# Designing a minibinder against a DUF5611 domain-containing protein

The target is a DUF5611 domain-containing protein from a Methanomassiliicoccales archaeon.

Target sequence: MMEYDIKRGHFKNIESDGLKDMLTEFFGGYQEDGDTLIANYGAMIEMRVKVLSKSSLVVETKTDTNVSDDVAMDTIRKFNKFLESATGLNSKQRRDRLSKKAKEGKL

Starting binder sequence: QVSLKEAKKYLKKFLKKVDKKLGKEEIDELIDLLDDPEQIMLFMMEIGDLAKTAEEEKEAVKIFRLFMKAAQQ

The two are predicted to dock like this:
């Protein structure tokens, strides 16, 4: 399980049907399990996402090792495009925030 | 087969290559605090997007496969 920050002011884009619409756009659909949304794409046989607060969401995933290199790289790119859309933070910005949390002992 | 500790060595080298703002100490702190195979795999998926060249993409996929296998066990 990994927790991701949501950029200040970005929660409005994922509340209500916003996160569901993003899962449809990036992964082709979703299923619901209570307050958790479930998708699959490429190497991710199951991706579970839940809004934890107005400032964070959590992701869990199960993967399939038997995919081609092209599918694996496409999965990496699509996962990061989804996270950027959902959080308002790109891959480098999310890495910067995680590194700051590690230095401050907040992991 | 590659141990989780050895796979982390590859991840640290990759991160230093694709994110030049981080020093060795910062990389060690970040990666050595990730002891759940799923967390490390998700982190690898995130930093794999920093790959800019075909060579870096091949390296990212190789490391991603190592952690996918570790998460299955």
């Amino acid at each position: 399980m990994m927790e991701y920050d949501i950029k200040r002011g970005h929660f409005k884009n994922i509340e209500s049907d916003g996160l569901k619409d993003m899962l449809t756009e990036f992964f082709g659909g979703y299923q619901e399990d209570g307050d958790t949304l479930i998708a699959n794409y490429g190497a991710m046989i199951e991706m579970r996402v839940k809004v934890l607060s107005k400032s964070s969401l959590v992701v869990e995933t199960k993967t399939d090792t038997n995919v081609s290199d092209d599918v694996a790289m496409d999965t990496i790119r699509k996962f990061n495009k989804f996270l950027e859309s959902a959080t308002g933070l790109n891959s480098k910005q999310r890495r910067d925030r995680l590194s700051k949390k590690a230095k401050e002992g907040k992991l | 087969q590659v141990s989780l500790k050895e796979a982390k060595k590859y991840l640290k080298k990759f991160l230093k290559k694709v994110d030049k703002k981080l020093g060795k100490e910062e990389i060690d702190e970040l990666i050595d605090l990730l002891d759940d195979p799923e967390q490390i795999m998700l982190f690898m998926m995130e930093i794999g997007d920093l790959a800019k060249t075909a060579e870096e993409e091949k390296e990212a996929v190789k490391i991603f496969r190592l952690f996918m296998k570790a998460a299955q066990q």

Every structure and outcome here comes from a prediction model, and no binding has been measured.

## 1. K69L

The binder mutation K69L ranks better than the starting design. Position 69, in helix 4, rests against target T65 as either lysine or leucine, and binder Q39 gains a contact with target M2. Leucine may suit the threonine's methyl group better, though the contacts barely distinguish the two side chains. This variant becomes the working design.

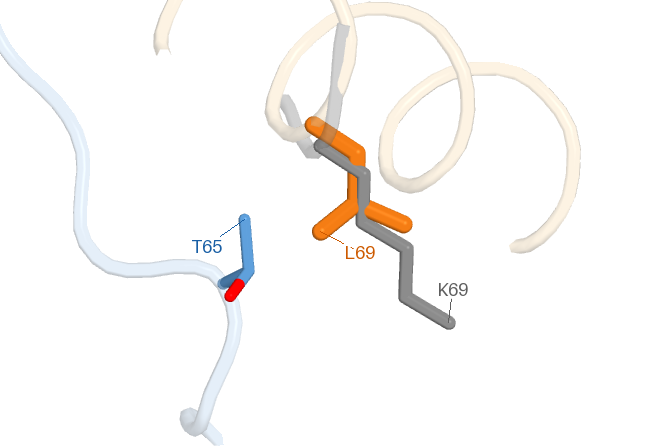
K69L beside target T65, with the old side chain gray, the new one orange and target residues blue. Each close-up shows one of several predicted models, with close polar atoms joined by dashes; the discussion ignores those that don't recur across predictions.

## 2. K21E/L42Q/E46L

Predicted affinity falls with K21E/L42Q/E46L. Loop position 21, previously without a stable contact, forms salt bridges to target K92 and R95 but approaches the like-charged D96. In helix 3, Q42 keeps the leucine's contacts with target T61 and F79 and adds hydrogen bonds to Y4 and the V59 backbone. L46 gives up the salt bridge to target R94. That loss may matter, but the three effects cannot be separated here.

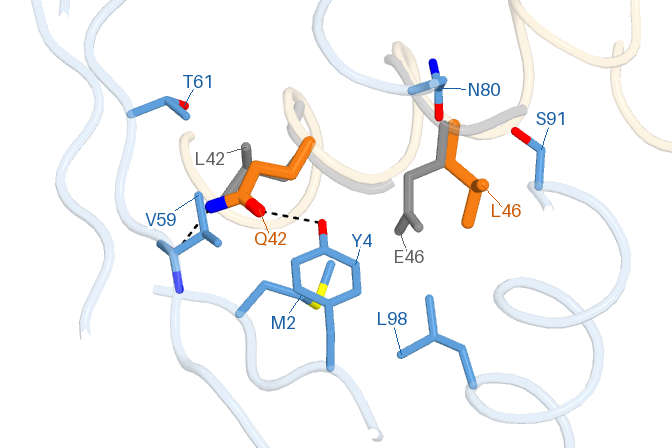
L42Q and E46L among target M2, Y4, V59, T61 and S91.

## 3. L30S/L42I/Q72T

The modelled interface deteriorates sharply with L30S/L42I/Q72T. The binder shifts position, and I42 moves from target T61 and F79 to M2, Y4, R94 and L98. In helix 2, the small S30 loses the leucine's contact with target L98, while T72 in helix 4 drops a hydrogen bond to the target's T63 backbone. Shorter or beta-branched side chains may fit these sites poorly, but any of the three could drive the shift.

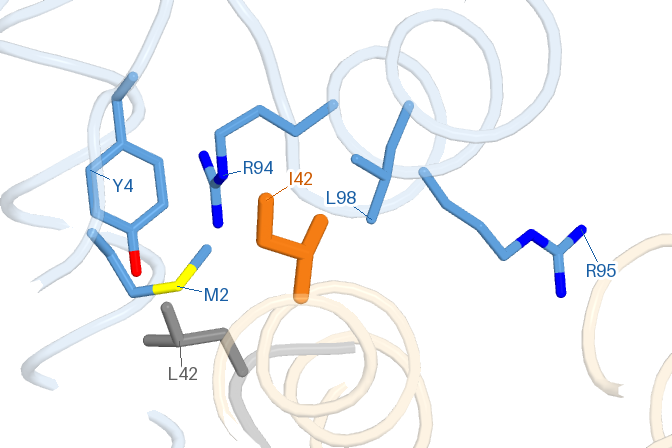
L42I near target M2, Y4, R94 and L98, with the old binder laid onto the new pose.

## 4. D19E/E38K/V61I

D19E/E38K/V61I ranks worse than the working design. Loop position 19 retains its salt bridge to target R95, and position 61 in helix 4 still meets target D69, A72 and M73. The clearest change is in helix 3, where E38 made hydrogen bonds to the backbone of target M1 and T61, and K38 only grazes M1. Lysine cannot accept such bonds, which may outweigh relieving the repulsion from target E60. Backbone hydrogen bonds from binder D49 and A51 to target R77 also disappear.

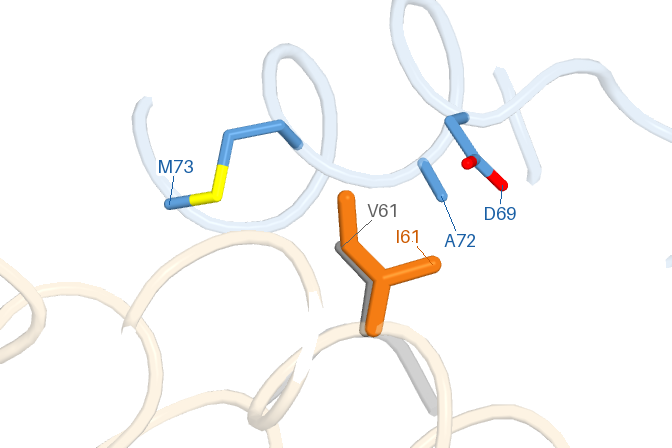
V61I against target D69, A72 and M73.

## 5. L33N/E46Q/L50F

With L33N/E46Q/L50F, predicted affinity rises. At the end of helix 3, L50 hardly reached the target, whereas F50 lies against its S91, K92 and R95. An aromatic ring offers a broad surface to the long side chains of lysine and arginine, a plausible source of the gain. Q46 leaves target Y4 and L83 for S91 and R94, replacing the R94 salt bridge with a hydrogen bond. In helix 2, N33 touches target L107 instead of A102, and binder K21 also gains a salt bridge to target D96.

No single mutation can take the credit. All three join K69L in the working design.

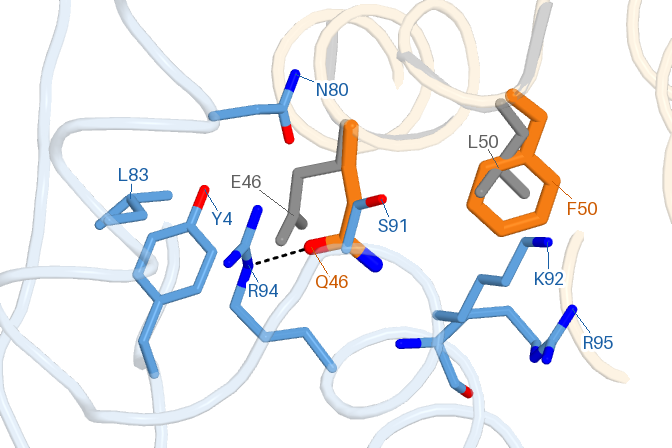
E46Q and L50F near target Y4, L83, S91, K92, R94 and R95.

## 6. Q46L

Q46L ranks worse. Leucine still touches target S91 and R94 and also reaches R95, but it cannot make the glutamine's hydrogen bond to R94. Since glutamate also made a polar contact with that arginine, the site appears to prefer a side chain that can accept a hydrogen bond.

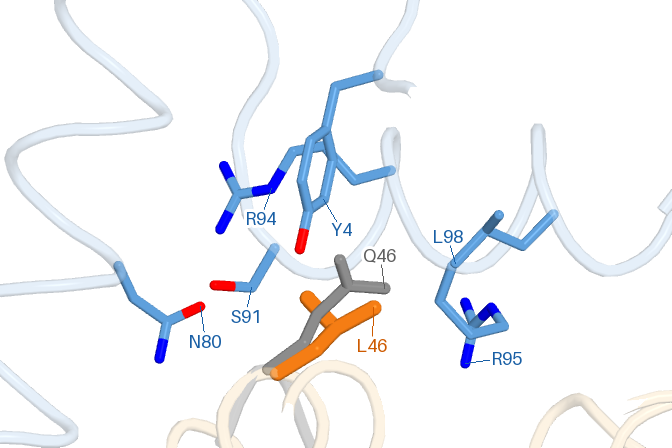
Q46L beside target S91, R94 and R95.

## 7. L42Q/Q46L/G48A

Under L42Q/Q46L/G48A, the modelled interface deteriorates. Q42 again bonds to target Y4 and the V59 backbone, and the new methyl group of A48 in helix 3 meets target I76, which glycine only brushed. L46 again lacks the hydrogen bond to target R94. Because Q46L is unfavorable alone, it may account for this result, and its companions do not rescue it.

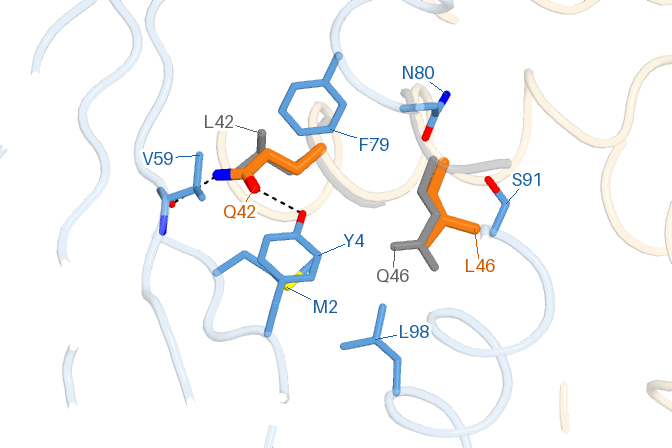
L42Q and Q46L among target M2, Y4, V59, F79 and S91.

## 8. L42Q

On its own, L42Q leaves predicted affinity about the same. Glutamine occupies the leucine's site among target M2, V59, T61 and F79 and adds hydrogen bonds to Y4 and the V59 backbone. Burying an amide costs its interactions with water, and these bonds may merely repay that cost. The result suggests that the accompanying mutations caused the losses in variants 2 and 7. The working design keeps L42.

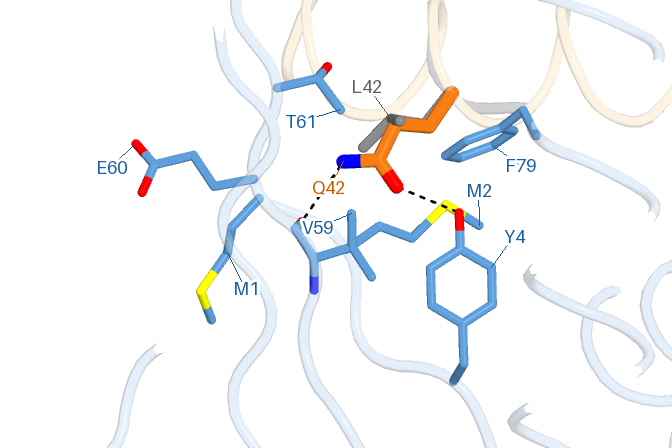
L42Q in the site formed by target M2, Y4, V59, T61 and F79.

## 9. M45A

Predicted affinity falls steeply with M45A. From the middle of helix 3, methionine reaches target M44, T75 and F79. Alanine loses these contacts and touches I76 instead, although the backbone hydrogen bond to target N80 survives. The likely cause is an unfilled, largely hydrophobic pocket, and this single mutation marks binder M45 as an anchor.

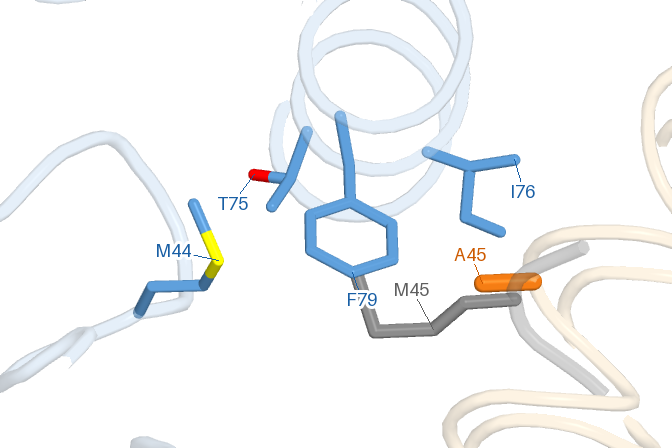
M45A with target M44, T75, I76 and F79.

## 10. L42Q/G48A/R65K

The combination L42Q/G48A/R65K ranks worse. Q42 makes its familiar hydrogen bonds, and A48 again meets target I76. In helix 4, K65 preserves the salt bridge to target D69 and the hydrogen bond to the V67 backbone, but loses the one to the T65 backbone. Arginine's branched tip can engage more partners than lysine's amine, which may matter here. With L42Q neutral alone, suspicion rests on R65K, G48A or their combination.

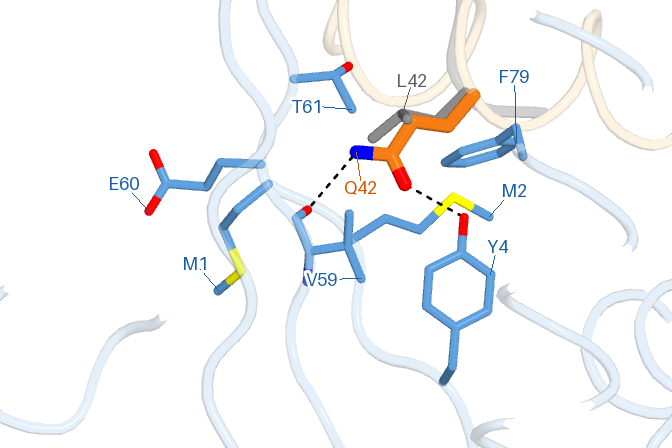
L42Q near target M2, Y4, V59, T61 and F79.

## 11. L34M/F43Y/F50E

L34M/F43Y/F50E makes the modelled interface deteriorate. Loop position 34 is marginal with either side chain, and Y43 in helix 3 keeps target L98 while adding R95. E50 exchanges the ring's packing for a hydrogen bond to target S91 and a salt bridge to R95, and binder K21 loses its salt bridge to target D96. Opposite charge may be worth less than aromatic coverage on this basic surface, although F50E is not tested alone.

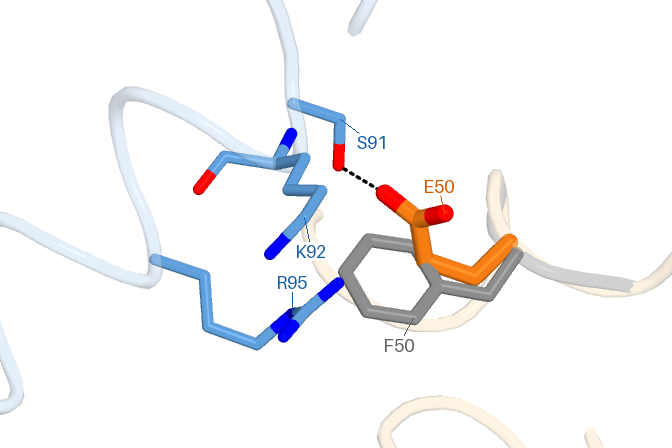
F50E beside target S91, K92 and R95.

## 12. E29L

E29L ranks about level with the working design. In helix 2, glutamate touches target K103, and leucine touches both K103 and A102. Meanwhile, binder L22 and L30 lose contact with target S99, so the extra packing may simply be offset. E29 stays.

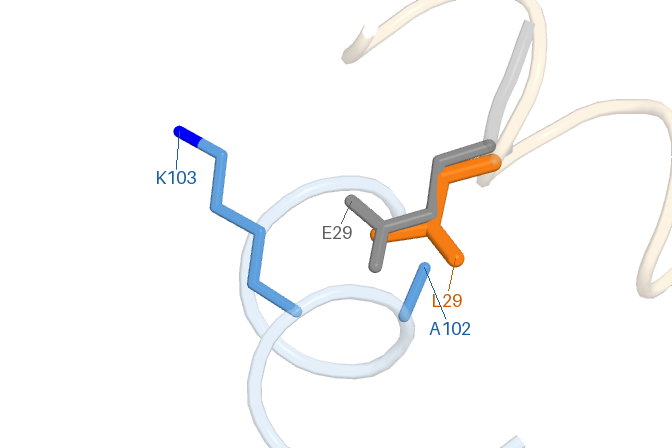
E29L next to target A102 and K103.

## 13. Q39E

With Q39E, predicted affinity falls. This helix 3 position touches target M2 as glutamine, and both M1 and M2 as glutamate. The new charge finds no salt bridge and sits next to binder E38, which could be unfavorable. Binder D49 also loses its backbone hydrogen bond to target R77, but the local contacts offer no clear explanation.

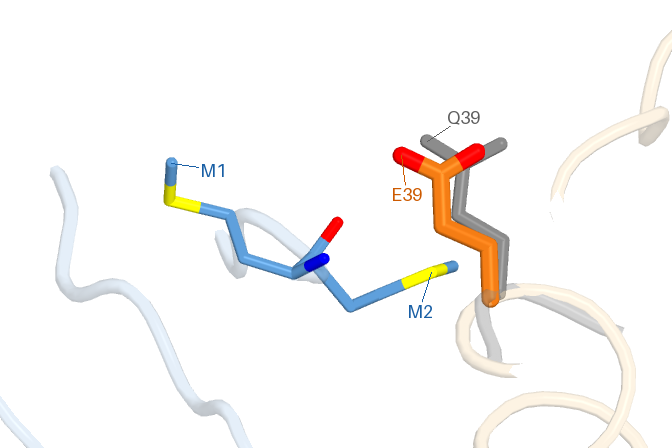
Q39E beside target M1 and M2.

## 14. M68D

The modelled interface is about as good with M68D as without it. Methionine in helix 4 lies against target T63 and T65. Aspartate hydrogen-bonds to both threonines but comes close to the negatively charged target D64, and binder Q46 loses its bond to target R94. Gains and costs appear to cancel, so the working design retains M68.

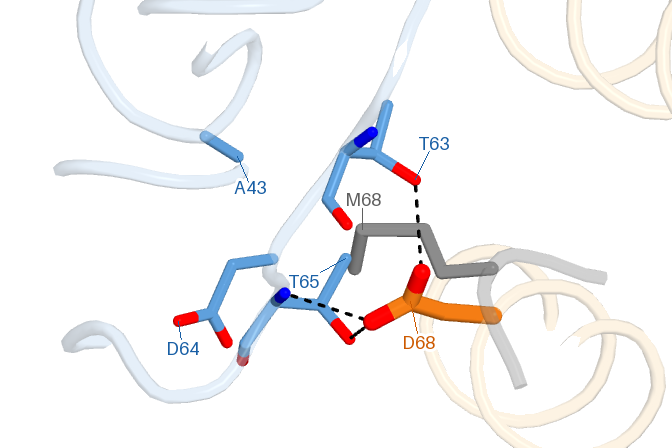
M68D among target A43, T63, D64 and T65.

## 15. L22F/F43K/R65Q

L22F/F43K/R65Q ranks far worse. The model cannot place this binder reliably, so its new contacts cannot be interpreted. In the working design, loop residue L22 touches target R95 and S99, F43 meets target L98, and R65 bonds to target D69 and the nearby backbone. Added bulk at 22, a positive charge at 43 near the target's basic helix, and the loss of charge at 65 are all possible causes.

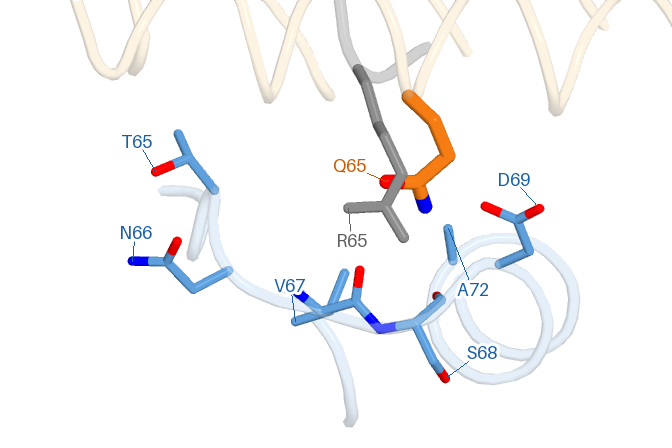
R65Q with target T65, N66, V67, S68 and D69.

## 16. F43I

Predicted affinity is essentially unchanged by F43I. Phenylalanine touches target L98, whereas isoleucine touches target M2. One hydrophobic contact seems to substitute for another, so an aromatic ring is not required here. The working design keeps F43.

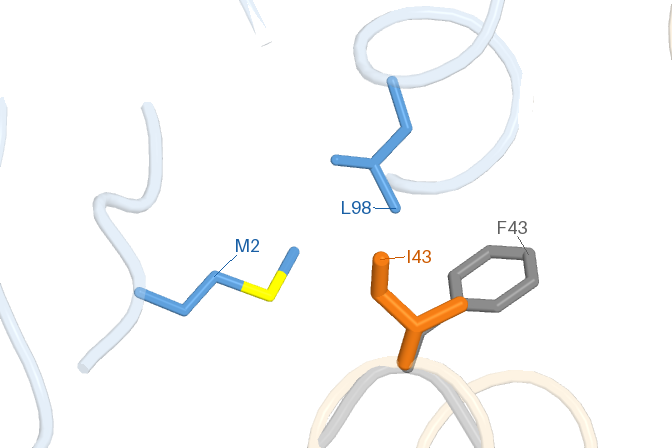
F43I with target M2 and L98.

## 17. D19S/E29D/F50G

D19S/E29D/F50G brings a large fall in predicted affinity. S19 loses the salt bridge to target R95, the shorter D29 scarcely reaches target K103, and G50 abandons S91, K92 and R95. Binder D49 also loses its salt bridge and backbone hydrogen bond to target R77. All three mutations withdraw side chains from the same target helix, and glycine may also loosen the end of binder helix 3. Their separate shares are unknown.

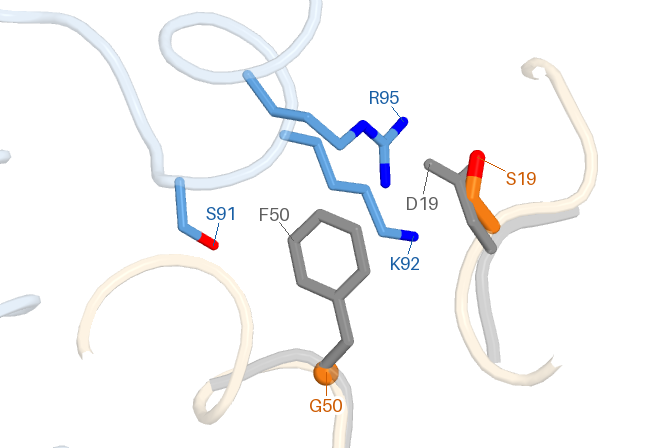
F50G and D19S near target S91, K92 and R95.

## What the target wants from a binder

The best design is variant 5, which carries L33N/E46Q/L50F/K69L. It ranks better than the start and has a confidently predicted interface.

Final binder sequence: QVSLKEAKKYLKKFLKKVDKKLGKEEIDELIDNLDDPEQIMLFMMQIGDFAKTAEEEKEAVKIFRLFMLAAQQ

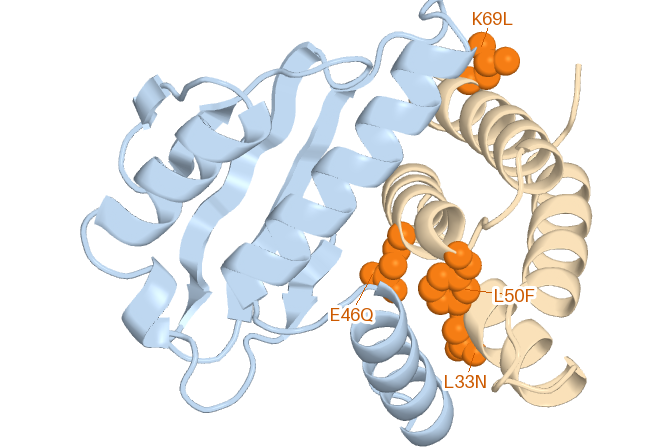
The final complex, with the target pale blue, the binder pale orange and side chains that differ from the start as orange spheres.

The predictions favor an interface centered on binder helix 3. Position 45 needs a substantial hydrophobic side chain, such as methionine, against target M44, T75 and F79. Position 42 accepts leucine or glutamine beside target V59 and F79, and position 43 accepts phenylalanine or isoleucine. Position 46 prefers a polar partner for target R94, with glutamine ahead of leucine. Phenylalanine at 50 appears to suit target K92 and R95, though that evidence comes only from combined mutations.

Around this center, the predictions favor leucine at 69 beside target T65. The best design also keeps salt bridges from binder D19 to target R95, D49 to R77 and R65 to D69, along with E38's hydrogen bonds to the target backbone, although none is tested in isolation. Positions 29 and 68 tolerate both the hydrophobic and the acidic side chains tried there alone.

The clearest mutations to avoid are alanine at 45, leucine at 46 and glutamate at 39. Combinations that shorten several side chains facing the target's basic helix also fare badly. Extra hydrogen bonds do not guarantee higher predicted affinity, as L42Q and M68D show, so each new contact should be weighed against what it replaces.